The target was a bacterial cupin type-2 domain-containing protein, and the binder was a nanobody (VHH).

Target sequence: MEHFTIATVAEESPDFRRVLWTGQHLQLVIMTIPPGSEIGEEVHPDHDQILTFVSGVGEATVAGEKKKIEQGDLVVVPAGTRHNFVNVGPNPLVLYTVYGPPEHPPGTRHRTKAEADSAEHADR

Starting nanobody sequence: QVQLQESGGGLVQAGGSLRLSCAVSGIKFSDLHMYWYRQAPGKQRELVAIISTIEIKNYADSAKGRFTISRDNTKNTVYLQMDNLKPEDTAVYYCNAKRNGVKYWGQGTQVTVSS

Here is the predicted structure of the unmutated complex.
């Protein structure tokens, strides 16, 4: 059984992105976005993504529509949809997210957004 | 060319008020998340206030209840109203904007609060 106290695991992570589990069809990832930072605008042409926010305050942009994101909110991003999530609060924006199918190599860890951006360009 | 220009700093007695402005040019202001940071001598730069593109407003604990961030998209300007100023608020205040992973910084404006 793969079992996570997911809110606690996500809150305690020092990493911008960390892959927790990779299956054949789904991938579980946690992210911590520092104040003044963002996930970054992107499109995943072949992956759906569900994001669940644990803590912090964000602004989501999905297909040009903008919305405030708070603790407990869930956002669905279908494949091919332009999106971004910006931390607009004074505390870390913490989330866990599921990709379908897997997006990142198993065991991926990016300590900073700069590391994540470098990896994104290499994977494209 | 993107430019951020702060103004409104100065010397003020404790308990007083100042209003900072940051005028932005060379970029679509309505797309920008706007931030105020400050840096006291010998200290790290710290976040003070945030206002998002849809006017979500947030403050550092040190600023809550005393500072108010606002924006006027018709004037391409973000403001920081600072009330009940304390000597601890003495710092250079920086305007910061972010769009699509690119950060833009102003040159800073000095705020000095005398006891």
């Amino acid at each position: 059984m793969e079992h996570f106290t997911i809110a606690t695991v996500a809150e305690e992570s020092p990493d911008f992105r960390r892959v927790l589990w990779t299956g054949q069809h789904l991938q579980l990832v946690i992210m911590t976005i520092p104040p003044g930072s963002e996930i970054g605008e992107e499109v995943h042409p072949d992956h759906d993504q569900i994001l669940t926010f644990v803590s912090g305050v964000g602004e989501a942009t999905v297909a040009g529509e903008k919305k405030k994101i708070e603790q407990g909110d869930l956002v669905v991003v279908p494949a091919g949809t332009r999106h971004n999530f910006v931390n607009v609060g004074p505390n870390p924006l913490v989330l866990y997210t599921v990709y379908g199918p897997p997006e990142h190599p198993p065991g991926t860890r990016h300590r900073t957004k700069a590391e994540a951006d470098s990896a994104e360009h290499a994977d494209r | 060319q993107v430019q951020l220009q702060e103004s409104g700093g100065g010397l003020v007695q404790a308990g007083g008020s100042l209003r900072l402005s940051c005028a932005v040019s060379g970029i679509k202001f309505s797309d920008l998340h706007m931030y105020w940071y400050r840096q006291a001598p010998g200290k790290q730069r710290e976040l003070v206030a945030i206002i998002s593109t849809i006017e979500i407003k947030n403050y550092a604990d040190s600023a809550k209840g005393r500072f108010t961030i606002s924006r006027d998209n018709t004037k391409n300007t973000v403001y920081l109203q600072m009330d009940n100023l304390k000597p601890e608020d003495t710092a250079v205040y920086y305007c910061n904007a972010k769009r699509n992973g690119v950060k833009y910084w102003g040159q800073g404006t000095q705020v000095t609060v005398s006891s």

The site comprised target strand residues, including E59, K66 to K68, V86 and N87, and loop residues, including G36, E38, V57 and V88 to P90. The starting nanobody engaged it mainly through CDR2, the second of its three binding loops. Numbering is sequential along each chain and follows no antibody scheme.

All structures and outcomes were computed rather than measured, with each effect resting on a prediction model's assessment of the interface. At each step, a script made substitutions in the best nanobody so far, termed the reference.

## Step 1: S52P/Y59Q

In CDR2, binder S52 hydrogen-bonded to target E59 and lay against V88, while binder Y59 only grazed target P90. S52P/Y59Q was predicted to be a loss for binding. The variant could not be placed reliably on the target. Proline removes the hydroxyl and constrains the backbone, which may have disturbed the bond to E59, although Y59Q could have contributed.

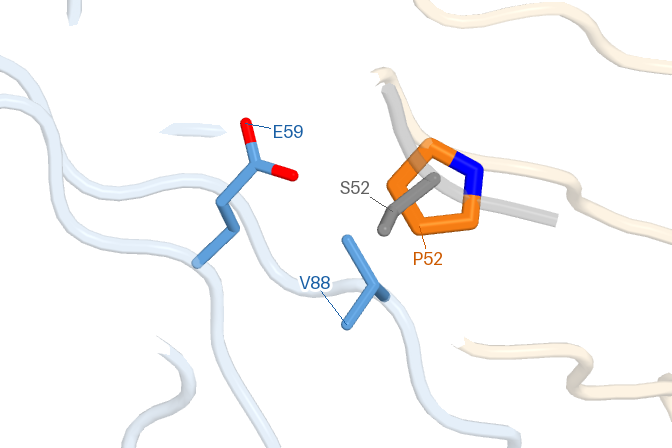
Binder S52P beside target E59 and V88, with the old side chain in gray, the new one in orange and target residues in blue. These views use one predicted model apiece and draw its polar contacts as dashes; the text counts only contacts that most of the models share.

## Step 2: I54T/G101I

Binder I54 bonded to target E59 through its backbone and rested against E59, K66 and K67, while the backbone of binder G101, in CDR3, bonded to target E38. The variant's predicted affinity fell below that of the reference. No dependable pose emerged. Threonine offers less nonpolar surface, and isoleucine may have restricted a backbone that glycine left flexible.

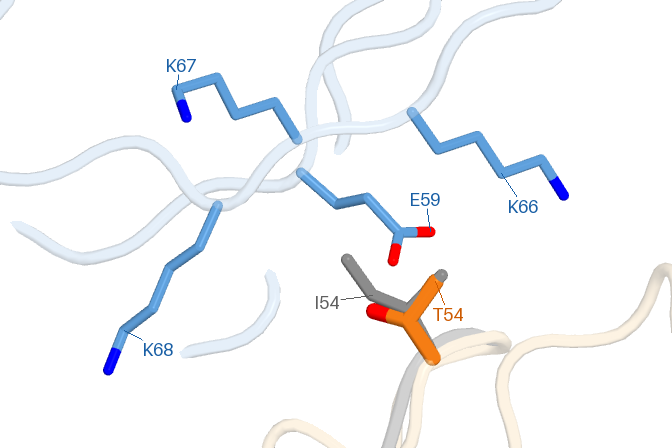
I54T overlaid on the reference pose, with target E59, K66, K67 and K68.

## Step 3: Y35H/I54H

Binder Y35, in CDR1, lay against target G36, and binder I54 against target E59, K66 and K67. Y35H/I54H was expected to make the nanobody a looser binder than the reference. Its placement was uncertain, but the polar histidines may have covered these surfaces less well.

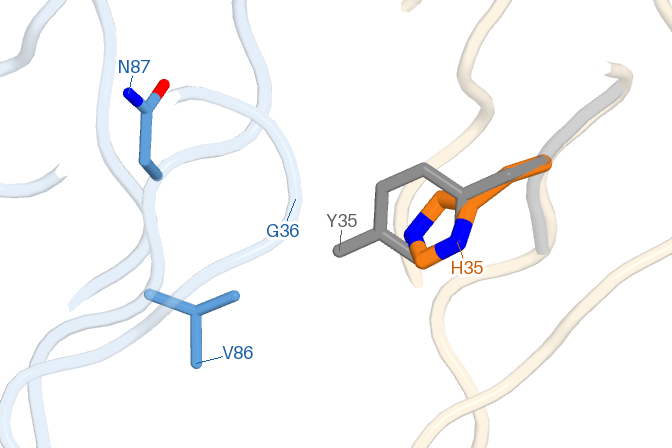
Y35H overlaid on the reference pose, with target G36, V86 and N87.

## Step 4: T53I/I54F

Binder T53 hydrogen-bonded to target E59 and K66, both of which the neighbouring binder I54 also touched. The prediction counted T53I/I54F as a setback for binding. The new contacts could not be assigned. Isoleucine cannot make threonine's side-chain hydrogen bonds, a plausible cost that could not be separated from the added phenyl ring.

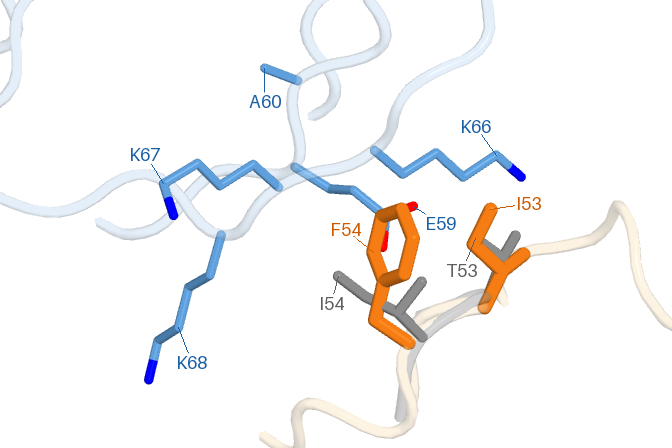
T53I/I54F overlaid on the reference pose, near target E59, K66 and K67.

## Step 5: I54W/I56V

Both binder isoleucines touched target E59, with I54 also reaching target K66 and K67, and I56 reaching target K68 and V88. Computed affinity dropped below the reference level. The model found no convincing arrangement, possibly because tryptophan was too bulky to sit beside the target lysines.

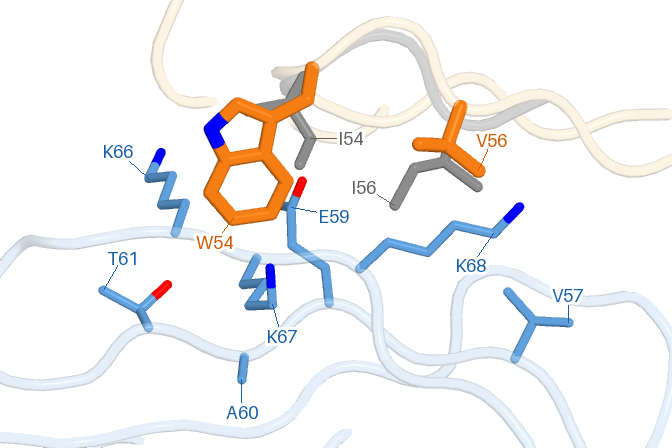
I54W/I56V overlaid on the reference pose, near target V57, E59 and K66 to K68.

## Step 6: I50L/G101R

Binder I50 sat against target V88 and G89, and binder G101 made its backbone bond to target E38. I50L/G101R gave a looser predicted binder than the reference. No trustworthy pose was obtained. Arginine could in principle pair with E38, but its bulk or leucine's different branching may have outweighed any attraction.

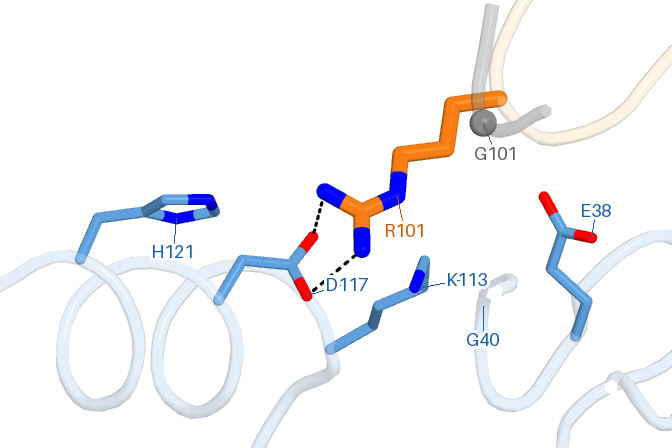
G101R with target E38, G40, K113, D117 and H121.

## Step 7: S52D/N58L

Binder S52 bonded to target E59, while binder N58 bonded to the backbone of target V88 and touched G89 and P90. S52D/N58L was modelled as unfavorable for binding. The binding geometry remained unresolved. Aspartate would put a negative charge beside E59 and leucine would forfeit the bond to V88, so either could have been responsible.

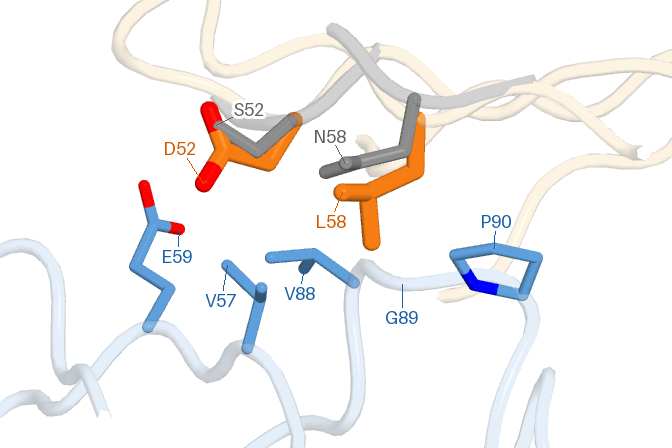
S52D/N58L overlaid on the reference pose, near target E59 and V88 to P90.

## Step 8: Y35F/I56V

Binder Y35 touched target G36, and binder I56 touched target E59, K68 and V88. Predicted affinity stayed about level with the reference, which was retained. Binder F35 still met G36, and V56 kept K68 and V88 but lost E59. The tyrosine hydroxyl and one methyl group thus seemed dispensable here, pointing to I54W as the likelier cost in step 5.

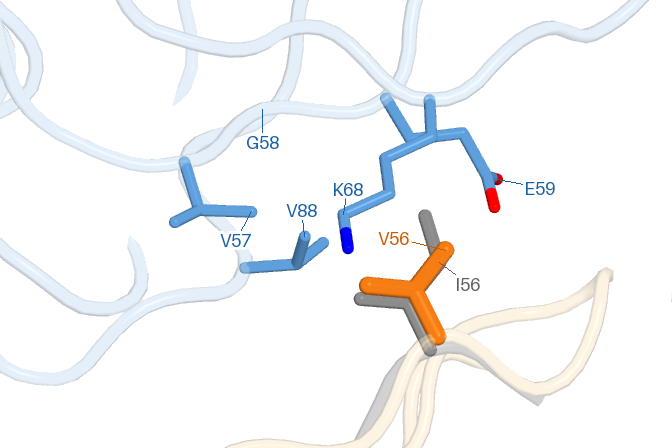
I56V with target V57, G58, E59, K68 and V88.

## Step 9: Y35S/G101I

Binder Y35 covered target G36, and the backbone of binder G101 bonded to target E38. Y35S/G101I was predicted to loosen binding relative to the reference. The complex was too uncertain for contacts to be read. Loss of the aromatic ring may have mattered, although G101I had also accompanied the decline in step 2.

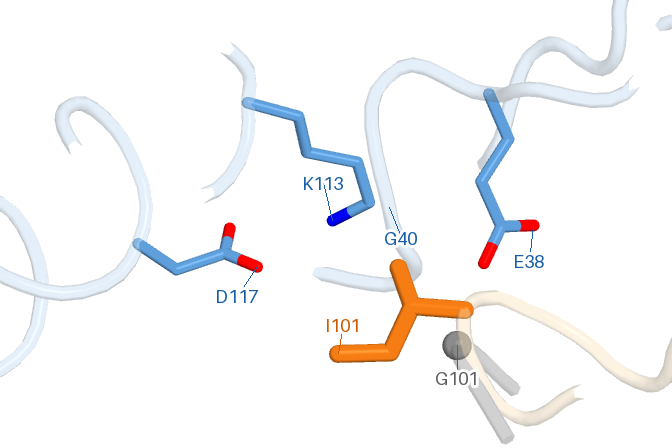
G101I overlaid on the reference pose, with target E38, G40, K113 and D117.

## Step 10: Y35T/S52K

Binder Y35 contacted target G36, and binder S52 contacted target E59 and V88. Y35T/S52K came out as a computed loss for binding. The variant had no well-defined pose. Although lysine complements E59 in charge, it may not have fitted the space serine occupied, and threonine removed the ring beside G36.

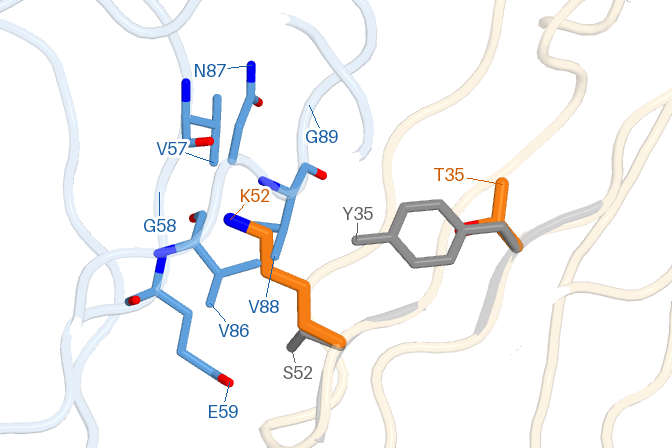
Y35T/S52K overlaid on the reference pose, near target E59 and V86 to G89.

## Step 11: Y35L/I54F

Binder Y35 rested on target G36, and binder I54 on target E59, K66 and K67. The variant's modelled affinity sank below that of the reference. Its contacts were indeterminate. Both new residues were hydrophobic, suggesting that shape also mattered at one or both positions.

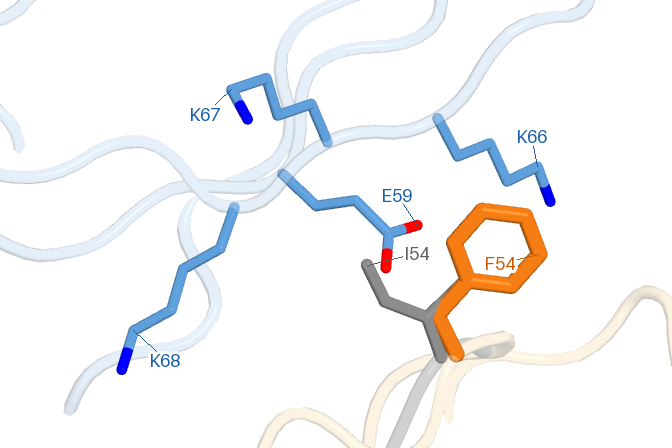
I54F with target E59, K66, K67 and K68.

## Step 12: S52G/N100I

Binder S52 hydrogen-bonded to target E59, whereas binder N100, in CDR3, only brushed target E38. S52G/N100I was expected to bind more loosely than the reference. No reliable complex was produced. Proline, aspartate, lysine and glycine at position 52 had all accompanied declines, consistent with a need for serine's small hydroxyl side chain, though none was tested alone.

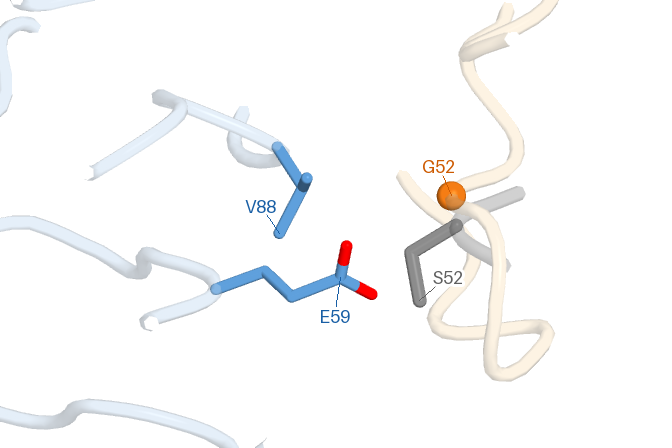
S52G with target E59 and V88.

## Step 13: K57I/N58E

Binder K57 had no persistent target contact, while binder N58 bonded to the backbone of target V88 and touched G89 and P90. K57I/N58E was a predicted gain for binding and became the reference.

Binder E58 lost the hydrogen bond, kept target G89 and P90, and added target V57. Binder I57 made no lasting contact. The broader packing may have helped, as may a more negative CDR2 near the target lysines, but neither substitution was isolated.

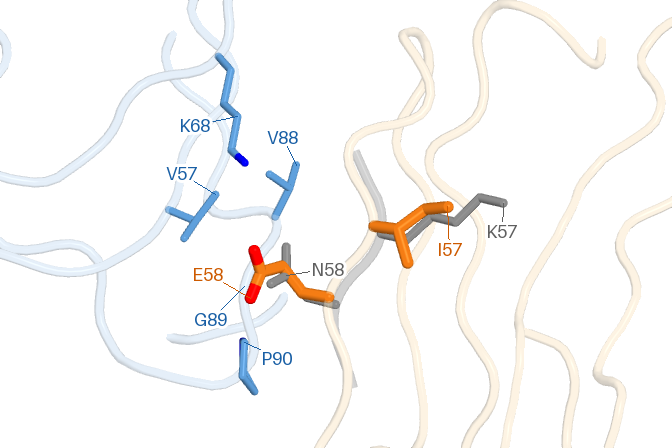
K57I/N58E with target V57, K68 and V88 to P90.

## Step 14: L32A/G101S

Binder L32, in CDR1, made no stable target contact, and binder G101 bonded to target E38 through its backbone. Predicted affinity rose above the reference, and both substitutions were carried forward.

Binder S101 hydrogen-bonded to E38, while A32 remained out of regular contact. Elsewhere, binder Y35 gained a bond to the backbone of target N87, binder I50 reached target P90, and binder K98 settled against E38. A small hydroxyl group plausibly suited this acidic spot better than bulky isoleucine or arginine, although L32A may also have let the loops adjust.

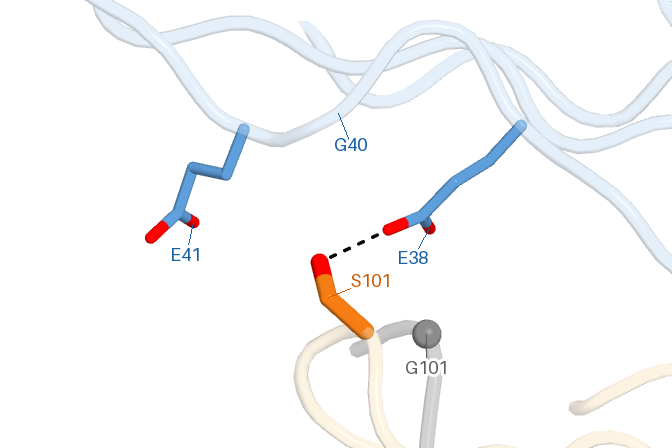
G101S with target E38, G40 and E41.

## Step 15: E55G/K98L

Binder E55, in CDR2, had no consistent target contact, whereas binder K98, in CDR3, lay against target S37 and E38 and formed a salt bridge with E38. E55G/K98L made the nanobody a far tighter predicted binder, and the variant became the reference.

Binder L98 only skimmed target G36, E38 and V86, and G55 had no steady partner, so these contacts did not explain the large gain. Glycine may have eased the CDR2 turn, and the salt bridge may have been worth little after the cost of stripping water from its charges.

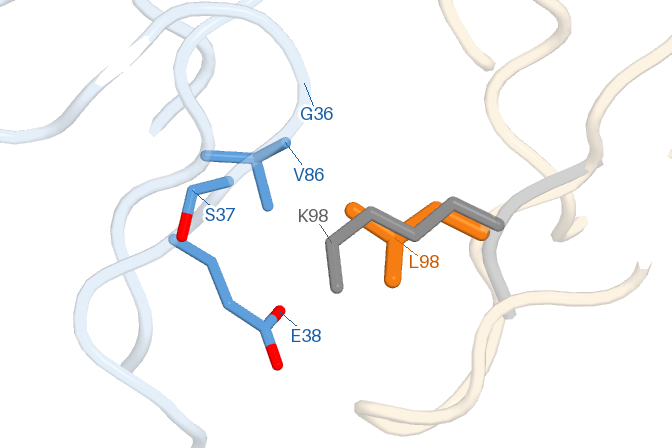
K98L with target G36, S37, E38 and V86.

## Step 16: H33F/I56Y

Binder H33, in CDR1, hydrogen-bonded to target E59 and lay against E59, V86 and V88. Binder I56 touched target E59, K68 and V88. H33F/I56Y was a large predicted loss for binding and was not kept.

Binder F33 preserved the packing but not the hydrogen bond, and Y56 exchanged target E59 for V57. Binder I50 lost target P90 and binder E58 lost target V57, although binder D31 gained a salt bridge with target K66. Both substitutions reduced engagement of E59, a likely cause, and the larger tyrosine may have displaced its neighbours.

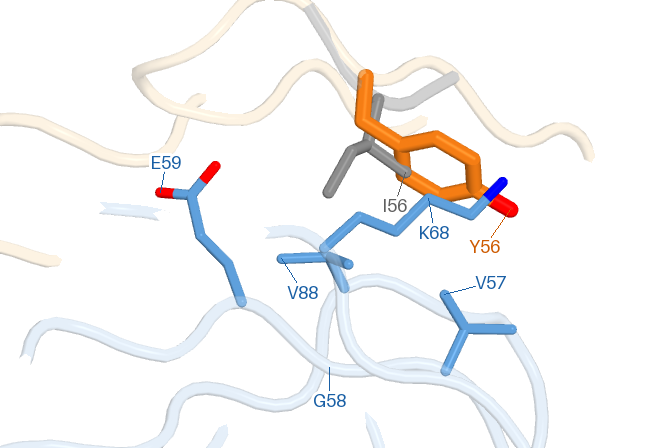
I56Y with target V57, G58, E59, K68 and V88.

## Step 17: D31E/K103N

Binder D31, in CDR1, lacked a regular target contact, and binder K103, in CDR3, bonded to the backbone of target G36. Computed affinity remained about level with the reference, which stayed in place. Binder N103 only grazed G36, E31 found no stable partner, and binder E58 gained a salt bridge with target K68. The lost bond was perhaps minor, or offset by the new pairing.

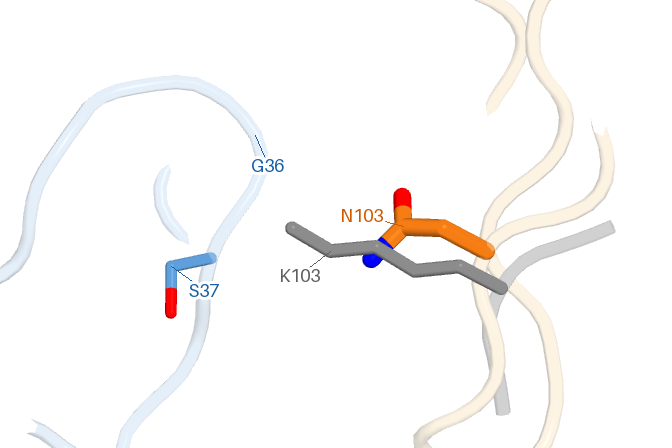
K103N with target G36 and S37.

## Final design and target preferences

The best design came from step 15 and carried L32A/E55G/K57I/N58E/K98L/G101S. It was predicted to bind far better than the starting nanobody, and its interface was modelled with confidence.

Final sequence: QVQLQESGGGLVQAGGSLRLSCAVSGIKFSDAHMYWYRQAPGKQRELVAIISTIGIIEYADSAKGRFTISRDNTKNTVYLQMDNLKPEDTAVYYCNALRNSVKYWGQGTQVTVSS

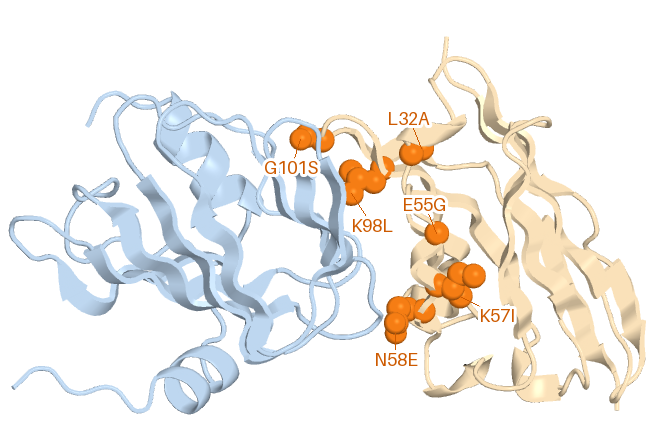
The whole final complex, with the target in pale blue, the binder in pale orange and side chains that differ from the start as orange spheres.

The predictions favored a binder that surrounded target E59 with hydrogen bonds, supplied by binder H33, S52, T53 and the backbone of I54. Compact aliphatic side chains flanked this polar core: binder I54 against target K66 and K67, isoleucine or valine at binder 56 against target K68 and V88, and binder I50 along target V88 to P90. Binder E58 and framework L47 also covered P90. Beyond this core, the predictions favored an aromatic six-membered ring at binder 35 against target G36 and a small serine at binder 101 facing target E38. The largest predicted gain came with glycine at binder 55 and leucine at 98 together, despite little direct contact.

The predictions disfavored variants that removed hydrogen-bonding partners of target E59, replaced binder I54, or put large side chains at binder 52, 56 or 101. Because every substitution was made as one of a pair, these preferences for individual positions remained inferences.